The target was a sugar phosphate isomerase/epimerase from Actinomycetes, possibly a single domain of it. Its binding site consisted mostly of loops, with a few helical residues, and mixed acidic side chains with prolines and other hydrophobic groups.

Target sequence: MSHKNSQVKPPLNRRVLTIGIRADAFAPEDLPPEFATVEELAAQMDRAWPALQAAGIDGEQCRIGLDPDEAEAELRRRFDGHSFGVALIGGGIRNVPENTVLFERIVNVLIDLQPGIRLSFNTHPSNALEALQRWLDR

The binder was an antibody Fv, with its heavy chain (HC) and light chain (LC) each numbered sequentially.

Starting sequence: VH: QVQLQQSGPRLVRPSQTLSLTCAISGDSVSSIYAYWNWIRQSPSRGLEWLGYTYYFSRWNNDYAVSVKSRITVNPDTSRNQFTLQLNSVTPEDTALYYCARLNFYIVLLYWGQGTLVTVSS VL: QSALTQPASVSGSPGQSITISCTGTSSDKVDLDFLSWYQQHPDKAPKVLLYYVSIRVSGVSSRFSGSKSGNTASLTISGLQAEDQADYHCSSRKSGYSLVFGGGTKLTVL

Co-folded model of the target and the binder:
Amino acid sequence: MSHKNSQVKPPLNRRVLTIGIRADAFAPEDLPPEFATVEELAAQMDRAWPALQAAGIDGEQCRIGLDPDEAEAELRRRFDGHSFGVALIGGGIRNVPENTVLFERIVNVLIDLQPGIRLSFNTHPSNALEALQRWLDR
Amino acid sequence: QVQLQQSGPRLVRPSQTLSLTCAISGDSVSSIYAYWNWIRQSPSRGLEWLGYTYYFSRWNNDYAVSVKSRITVNPDTSRNQFTLQLNSVTPEDTALYYCARLNFYIVLLYWGQGTLVTVSS
Amino acid sequence: QSALTQPASVSGSPGQSITISCTGTSSDKVDLDFLSWYQQHPDKAPKVLLYYVSIRVSGVSSRFSGSKSGNTASLTISGLQAEDQADYHCSSRKSGYSLVFGGGTKLTVL
Repeated sequence: MSHKNSQVKPPLNRRVLTIGIRADAFAPEDLPPEFATVEELAAQMDRAWPALQAAGIDGEQCRIGLDPDEAEAELRRRFDGHSFGVALIGGGIRNVPENTVLFERIVNVLIDLQPGIRLSFNTHPSNALEALQRWLDR
Repeated sequence: QVQLQQSGPRLVRPSQTLSLTCAISGDSVSSIYAYWNWIRQSPSRGLEWLGYTYYFSRWNNDYAVSVKSRITVNPDTSRNQFTLQLNSVTPEDTALYYCARLNFYIVLLYWGQGTLVTVSS
Repeated sequence: QSALTQPASVSGSPGQSITISCTGTSSDKVDLDFLSWYQQHPDKAPKVLLYYVSIRVSGVSSRFSGSKSGNTASLTISGLQAEDQADYHCSSRKSGYSLVFGGGTKLTVL
């Protein structure tokens, strides 16, 4: 279901920033269960961006660690000289209560850097395109 | 890799306290990404979640309503283990008891070997 | 009664496909998006097969697949084999990280 009929303002532009926890921030026992190793998760993340680009998504990946200060610094680097209409925040950030402070920091940093940015949420790396299209197809 | 090893008595008398221990290797009981669970299984009820302990800012617990008045799950950081205490047991508490690690994907990947506990006089 | 309902038993022949259902009650509002499937052989601890409805855990055969429609999740086992004979349990969260299990389904391979 898209947001086509919402009174919430559309994205400022069609550029996308995806925000996810980088693979090496996980201890092996904390990996998403479909991956046996950090290297497997990293390889999937490396493939995910070209797949989005092939589907017509323009933008950048922002891979962060679990520390809110480091995540803020990385976000500020990505916005230096760039703007984004939609930020996609991964489920590893949003759905994990232990990452609430990280999630809070990210949202507030995005609000400061780009007032009016639309936030999109996927539940798995494989449904990122569907999540983005809810805003981009407006 | 994470391994869970259970220990404790296999026979408990009615009205007594059932106490089981789950020792952890390959992880810390105080990991902020783990929920340390007790689950039991019987022919009449199948798998039944009992409760967990976890560390986030402080030690926290949650328990199934059916046992909430009688259950305590405690961590032991010095021995890297956690325990089940179930008070005032009856024969209906006879079951195969498991400890298990729940991750933030809501998945129990690592289970103990199971302990069959009989409550009988 | 569990908030997740499974058939007590299902049977099939080698090479066939079978489906095991897991239905939430509308009054409990169980969120099936977080549903997992576990396989349990006799005298063994359960082993997770799928999580988030359809995502296979590392090492699980592609013969196992999952889906949901409405308030029912389904585990499908294709190309049924003798070693698939086991108990199957669905599980999801009720609130926070509190868990609920279905009653379990005994799969017999004839």

All structures and binding effects here were computed and would need confirmation by experiment. Each candidate was compared with the parent sequence, meaning the best design up to that point.

## Candidate 1: LC R56->K

LC R56, in CDR-L2, only grazed target E34. Predicted engagement of the target persisted about unchanged with lysine. The new residue kept both the charge and the marginal contact, and was not adopted.

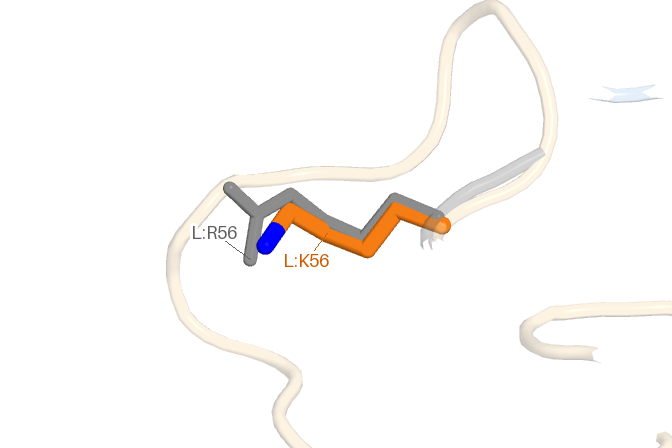
LC R56->K, with the old side chain gray and the new one orange; target residues, blue in close-ups, were too distant to draw. The close-ups each come from a single predicted structure, whose polar contacts are dashed; some don't hold up in repeat predictions, and the text doesn't count them.

## Candidate 2: LC Y51->V

The framework residue LC Y51 lay against target P33 and E34 and hydrogen-bonded to E34. The valine variant showed reduced predicted binding and was set aside. It could not be placed reliably on the target, but valine is short and lacks a hydroxyl, so it probably gave up both interactions.

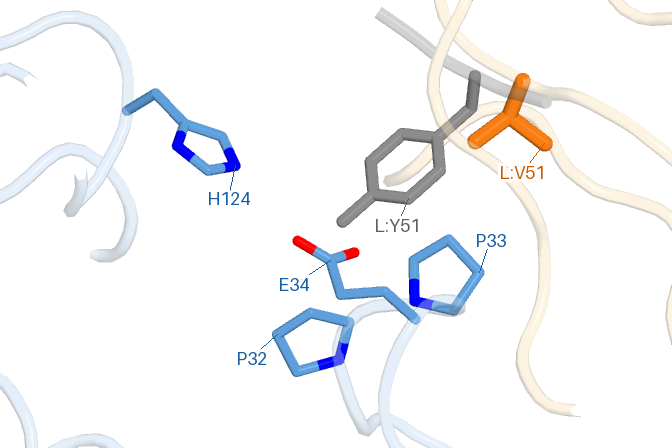
LC Y51->V beside target P32, P33, E34 and H124.

## Candidate 3: LC Y97->V

In CDR-L3, LC Y97 rested on target P97. Binding was modelled for valine, which neither helped nor hurt appreciably. It made no lasting target contact, suggesting that the original packing contributed little. The parent sequence was kept.

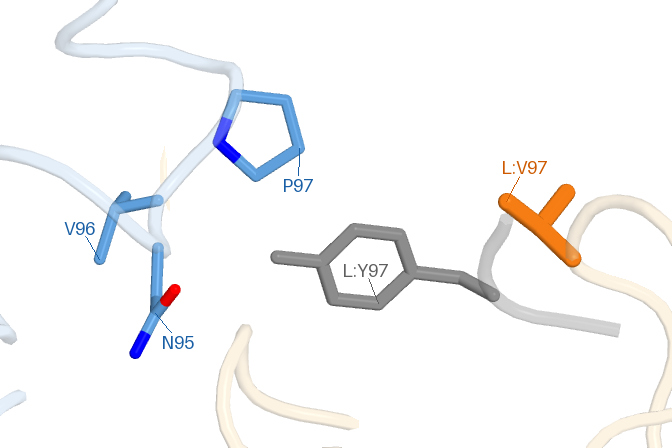
LC Y97->V near target N95, V96 and P97.

## Candidate 4: LC V57->P

LC V57, in CDR-L2, touched target P33. With proline there, computed affinity was lower than that of the parent sequence, so valine stayed. No dependable bound structure emerged. Proline may have distorted the loop where neighbouring LC S58 formed a backbone hydrogen bond with target P33.

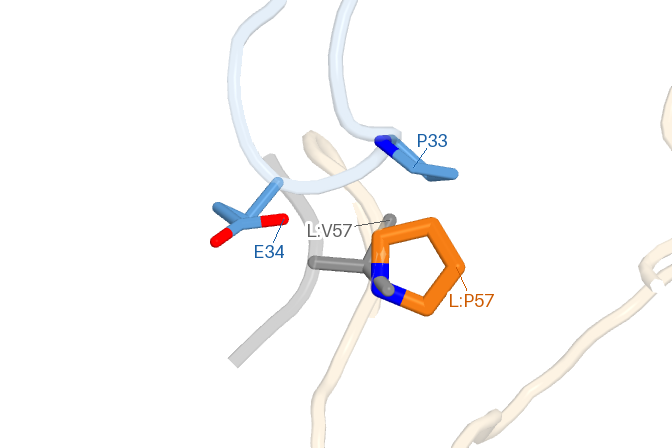
LC V57->P beside target P33 and E34.

## Candidate 5: HC Y35->R

HC Y35, in CDR-H1, hydrogen-bonded to target E98. Modelled engagement of the target intensified with arginine, which formed a salt bridge to the same glutamate. A complementary charge probably suited the carboxylate better than a neutral hydroxyl did. The substitution was carried forward.

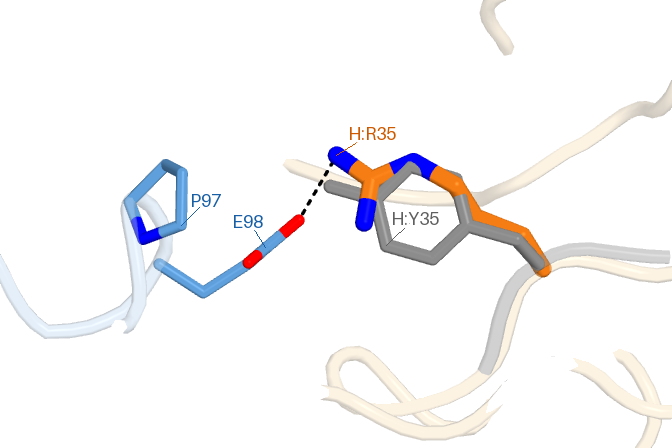
HC Y35->R with target P97 and E98.

## Candidate 6: HC Y33->E

Also in CDR-H1, HC Y33 contacted target D30, L66, V96 and E98 and hydrogen-bonded to N99. The glutamate variant showed greatly reduced predicted binding and was dropped. Its placement was uncertain, but removing the ring and putting a negative charge near two target acids were both plausible costs.

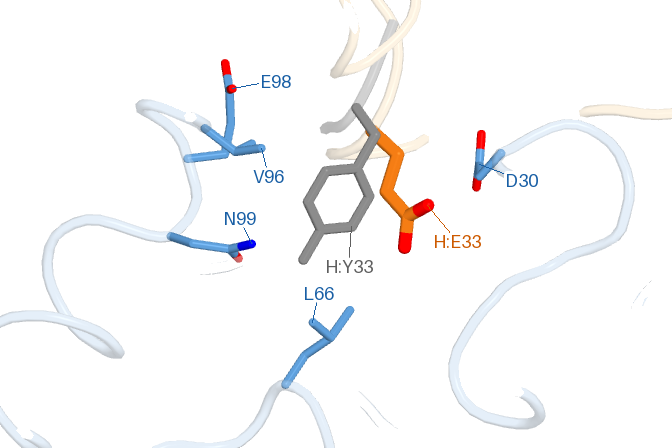
HC Y33->E among target D30, L66, V96, E98 and N99.

## Candidate 7: LC Y51->D

LC Y51 still packed against target P33 and E34, with its hydrogen bond to the latter. Binding was modelled for aspartate, which hurt severely, so tyrosine remained. The model gave no trustworthy arrangement; a short acid would probably lose the proline packing and repel target E34.

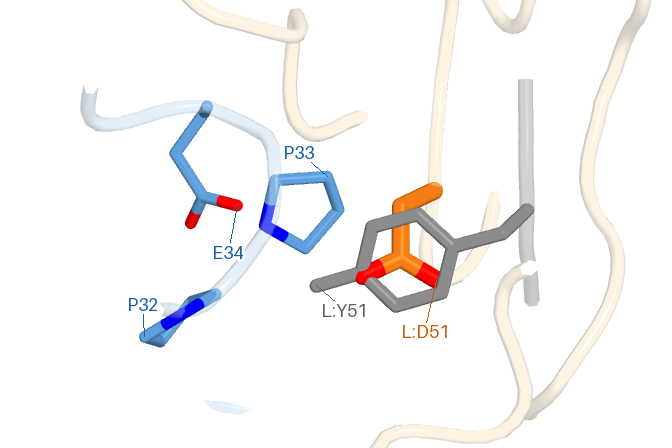
LC Y51->D beside target P32, P33 and E34.

## Candidate 8: LC Y51->M

Methionine replaced the same tyrosine over target P33 and E34. Computed affinity was far lower than that of the parent sequence, and the candidate was discarded. Its contacts could not be assigned, but the result suggested that a flexible hydrophobic chain could not stand in for the ring and hydroxyl.

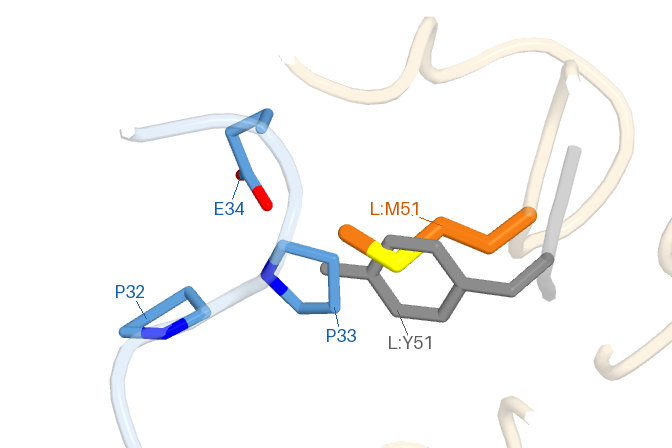
LC Y51->M with target P32, P33 and E34.

## Candidate 9: HC I32->R

HC I32, in CDR-H1, made only glancing contact with target E98. Predicted engagement intensified in the arginine variant. The new residue packed along target E98 and hydrogen-bonded to its backbone, so reach and hydrogen bonding probably helped, although no salt bridge appeared. It joined HC R35 in the parent sequence.

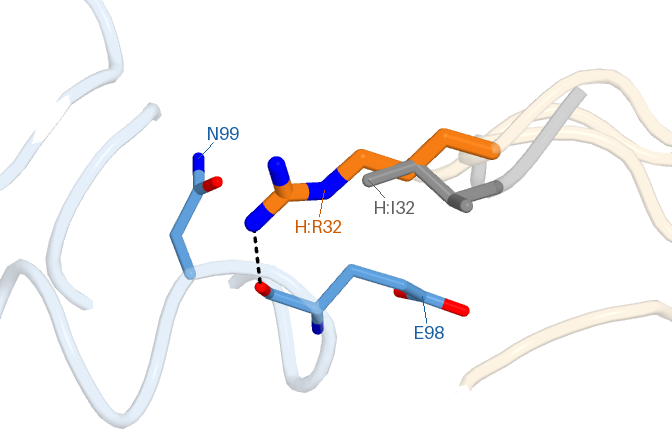
HC I32->R near target E98 and N99.

## Candidate 10: HC Y33->Q

HC Y33 now touched target D30, L66, V96, E98 and N99, retaining its hydrogen bond to N99. The glutamine variant showed reduced binding in the prediction and was not kept. Glutamine contacted only target D30, while HC R35 lost its salt bridge and HC F104 lost contact with target F26. The ring therefore seemed to support neighbouring interactions too.

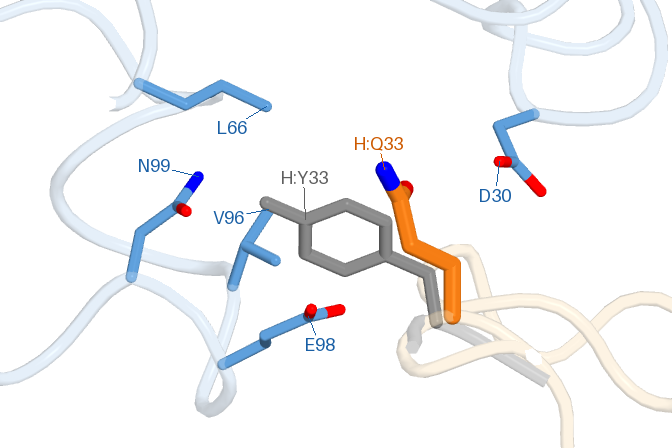
HC Y33->Q among target D30, L66, V96, E98 and N99.

## Candidate 11: HC R101->H

In CDR-H3, HC R101 formed a salt bridge with target D30, lay against E29 and hydrogen-bonded to the E29 backbone. Histidine was evaluated here and hurt predicted binding badly. It scarcely reached target E29, and HC L109 came away from target P33, although HC R32 gained a hydrogen bond to target N99. Shorter and mostly neutral, histidine apparently could not replace the arginine, which was retained.

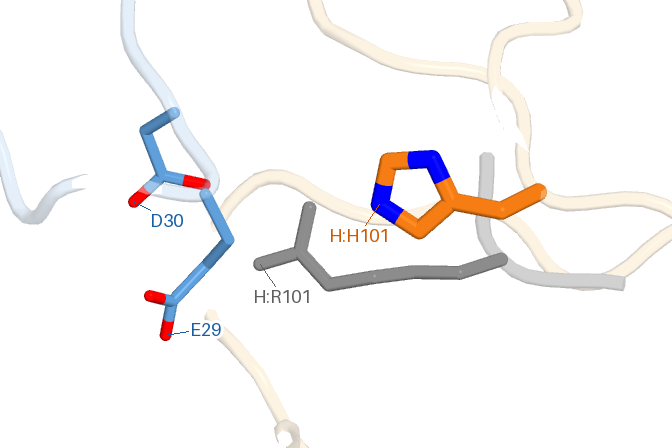
HC R101->H beside target E29 and D30.

## Candidate 12: LC Y51->K

Lysine replaced the tyrosine that covered target P33 and hydrogen-bonded to E34. Expected affinity fell far below that of the parent sequence, which was kept. No reliable complex was obtained. Even a charge complementary to target E34 seemed unable to make up for the missing ring.

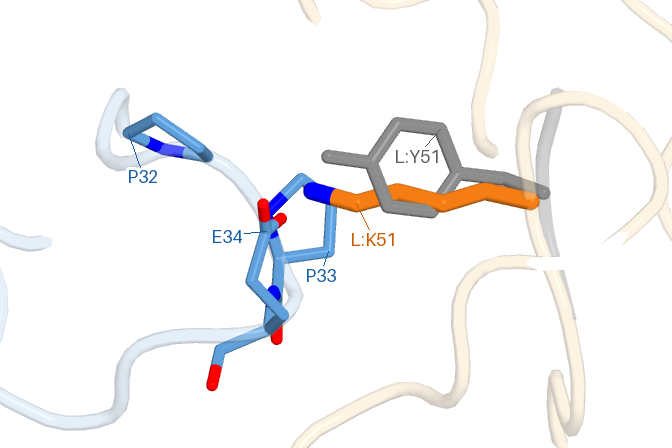
LC Y51->K, overlaid on the parent's pose, with target P32, P33 and E34.

## Candidate 13: HC F104->W

HC F104, in CDR-H3, sat against target F26, D30 and V96. Modelled engagement intensified with tryptophan, which was carried forward. It touched target F26 and V96 but no longer D30. The larger ring may have covered this hydrophobic patch better, though the contacts alone did not explain the gain.

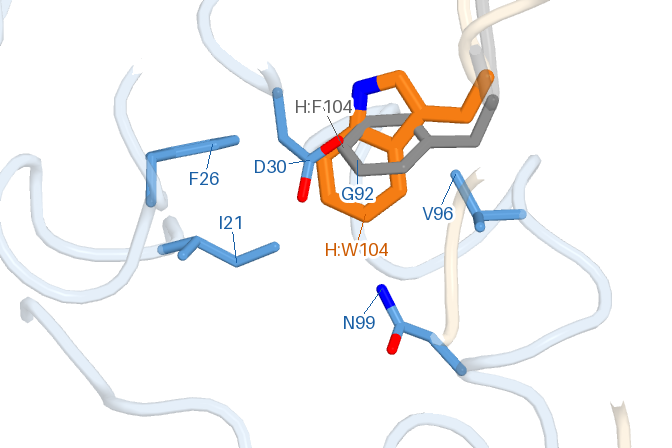
HC F104->W among target I21, F26, D30, G92, V96 and N99.

## Candidate 14: HC R35->L

HC R35 held the salt bridge to target E98. The leucine variant showed sharply reduced predicted binding and was rejected. Leucine found no stable partner; HC Y33 lost packing against target L66 and N99, and HC W104 against target F26, though HC F56 gained contact with target P97. As with the earlier tyrosine comparison, this pointed to a need for a polar, preferably positive, side chain.

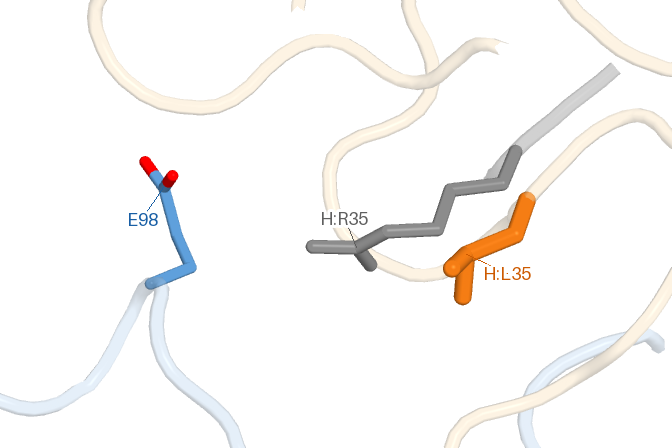
HC R35->L beside target E98.

## Candidate 15: HC W104->M

HC W104 rested on target F26 and V96. Binding was modelled for methionine, which helped and entered the parent sequence. It kept both contacts and regained target D30. Elsewhere, LC Y52 gained a backbone hydrogen bond to target H124, LC S54 also hydrogen-bonded to H124, and LC I55 reached target P125. Since both methionine and tryptophan outranked phenylalanine, fit probably mattered more than size, and flexibility may have let the LC settle closer.

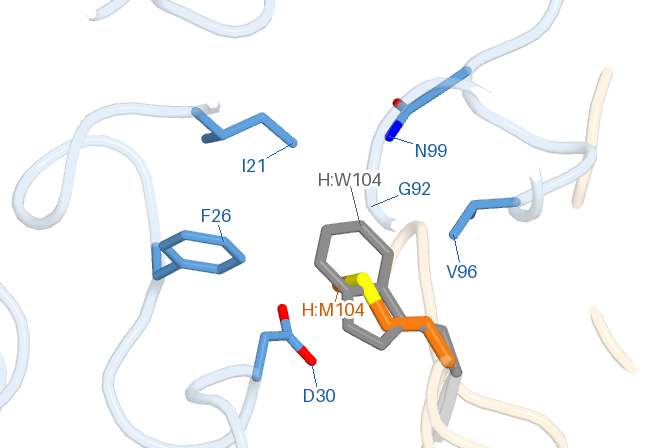
HC W104->M among target I21, F26, D30, G92, V96 and N99.

## Candidate 16: HC Y33->W

HC Y33 still spanned target D30, L66, V96, E98 and N99, hydrogen-bonding to the last. Predicted engagement waned steeply with tryptophan, so tyrosine stayed. The new ring touched only target D30 and L66, HC R32 lost its packing against target E98, and both LC hydrogen bonds to target H124 disappeared. Tryptophan was probably too bulky, and it lacked tyrosine's hydroxyl.

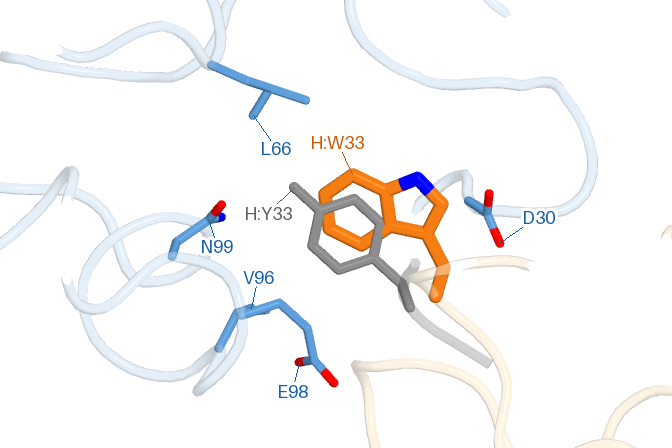
HC Y33->W among target D30, L66, V96, E98 and N99.

## Candidate 17: HC F56->M

HC F56, in CDR-H2, leaned on target P97 and E98. The methionine variant's computed affinity seemed about the same as that of the parent sequence. Both contacts survived, suggesting that a ring was unnecessary here. HC M104 lost contact with target F26 and LC Y52 lost its bond to target H124, without evident cost. The substitution was not adopted.

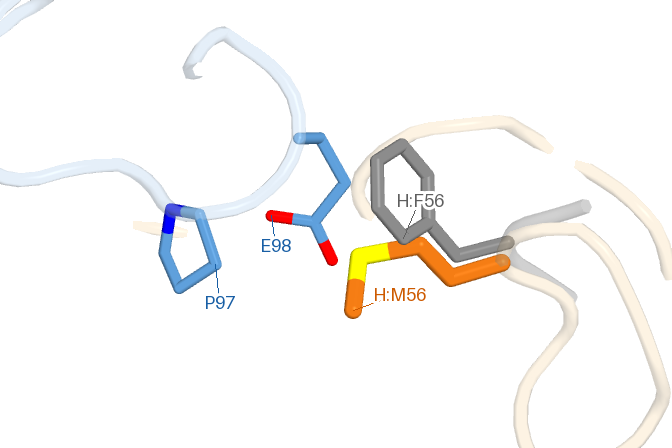
HC F56->M beside target P97 and E98.

## The final design and the target's preferences

The best design was candidate 15, which carried HC I32->R + HC Y35->R + HC F104->M. Its predicted binding was far better than that of the starting sequence, and its interface was modelled with confidence.

Final sequence: VH: QVQLQQSGPRLVRPSQTLSLTCAISGDSVSSRYARWNWIRQSPSRGLEWLGYTYYFSRWNNDYAVSVKSRITVNPDTSRNQFTLQLNSVTPEDTALYYCARLNMYIVLLYWGQGTLVTVSS VL: QSALTQPASVSGSPGQSITISCTGTSSDKVDLDFLSWYQQHPDKAPKVLLYYVSIRVSGVSSRFSGSKSGNTASLTISGLQAEDQADYHCSSRKSGYSLVFGGGTKLTVL

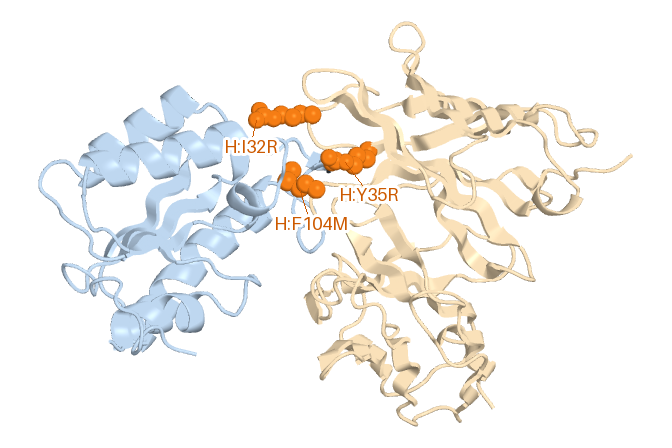
The final complex, with the target pale blue, the binder pale orange and the side chains changed from the start as orange spheres.

The predictions favored long, positive side chains facing the target's acids: HC R101 at target E29 and D30, and HC R35 and R32 at the side chain and backbone of target E98, respectively. Against target F26 and V96, they preferred methionine at HC 104, followed by tryptophan and then phenylalanine. They also favored two tyrosines that combined packing with a hydrogen bond, HC Y33 reaching target N99 and LC Y51 covering target P33 and E34. Every replacement tried at either lowered predicted binding.

Other changes to avoid were histidine at HC 101, leucine at HC 35 and proline at LC 57. LC 56, LC 97 and HC 56 each tolerated the one substitution tried, with no predicted gain.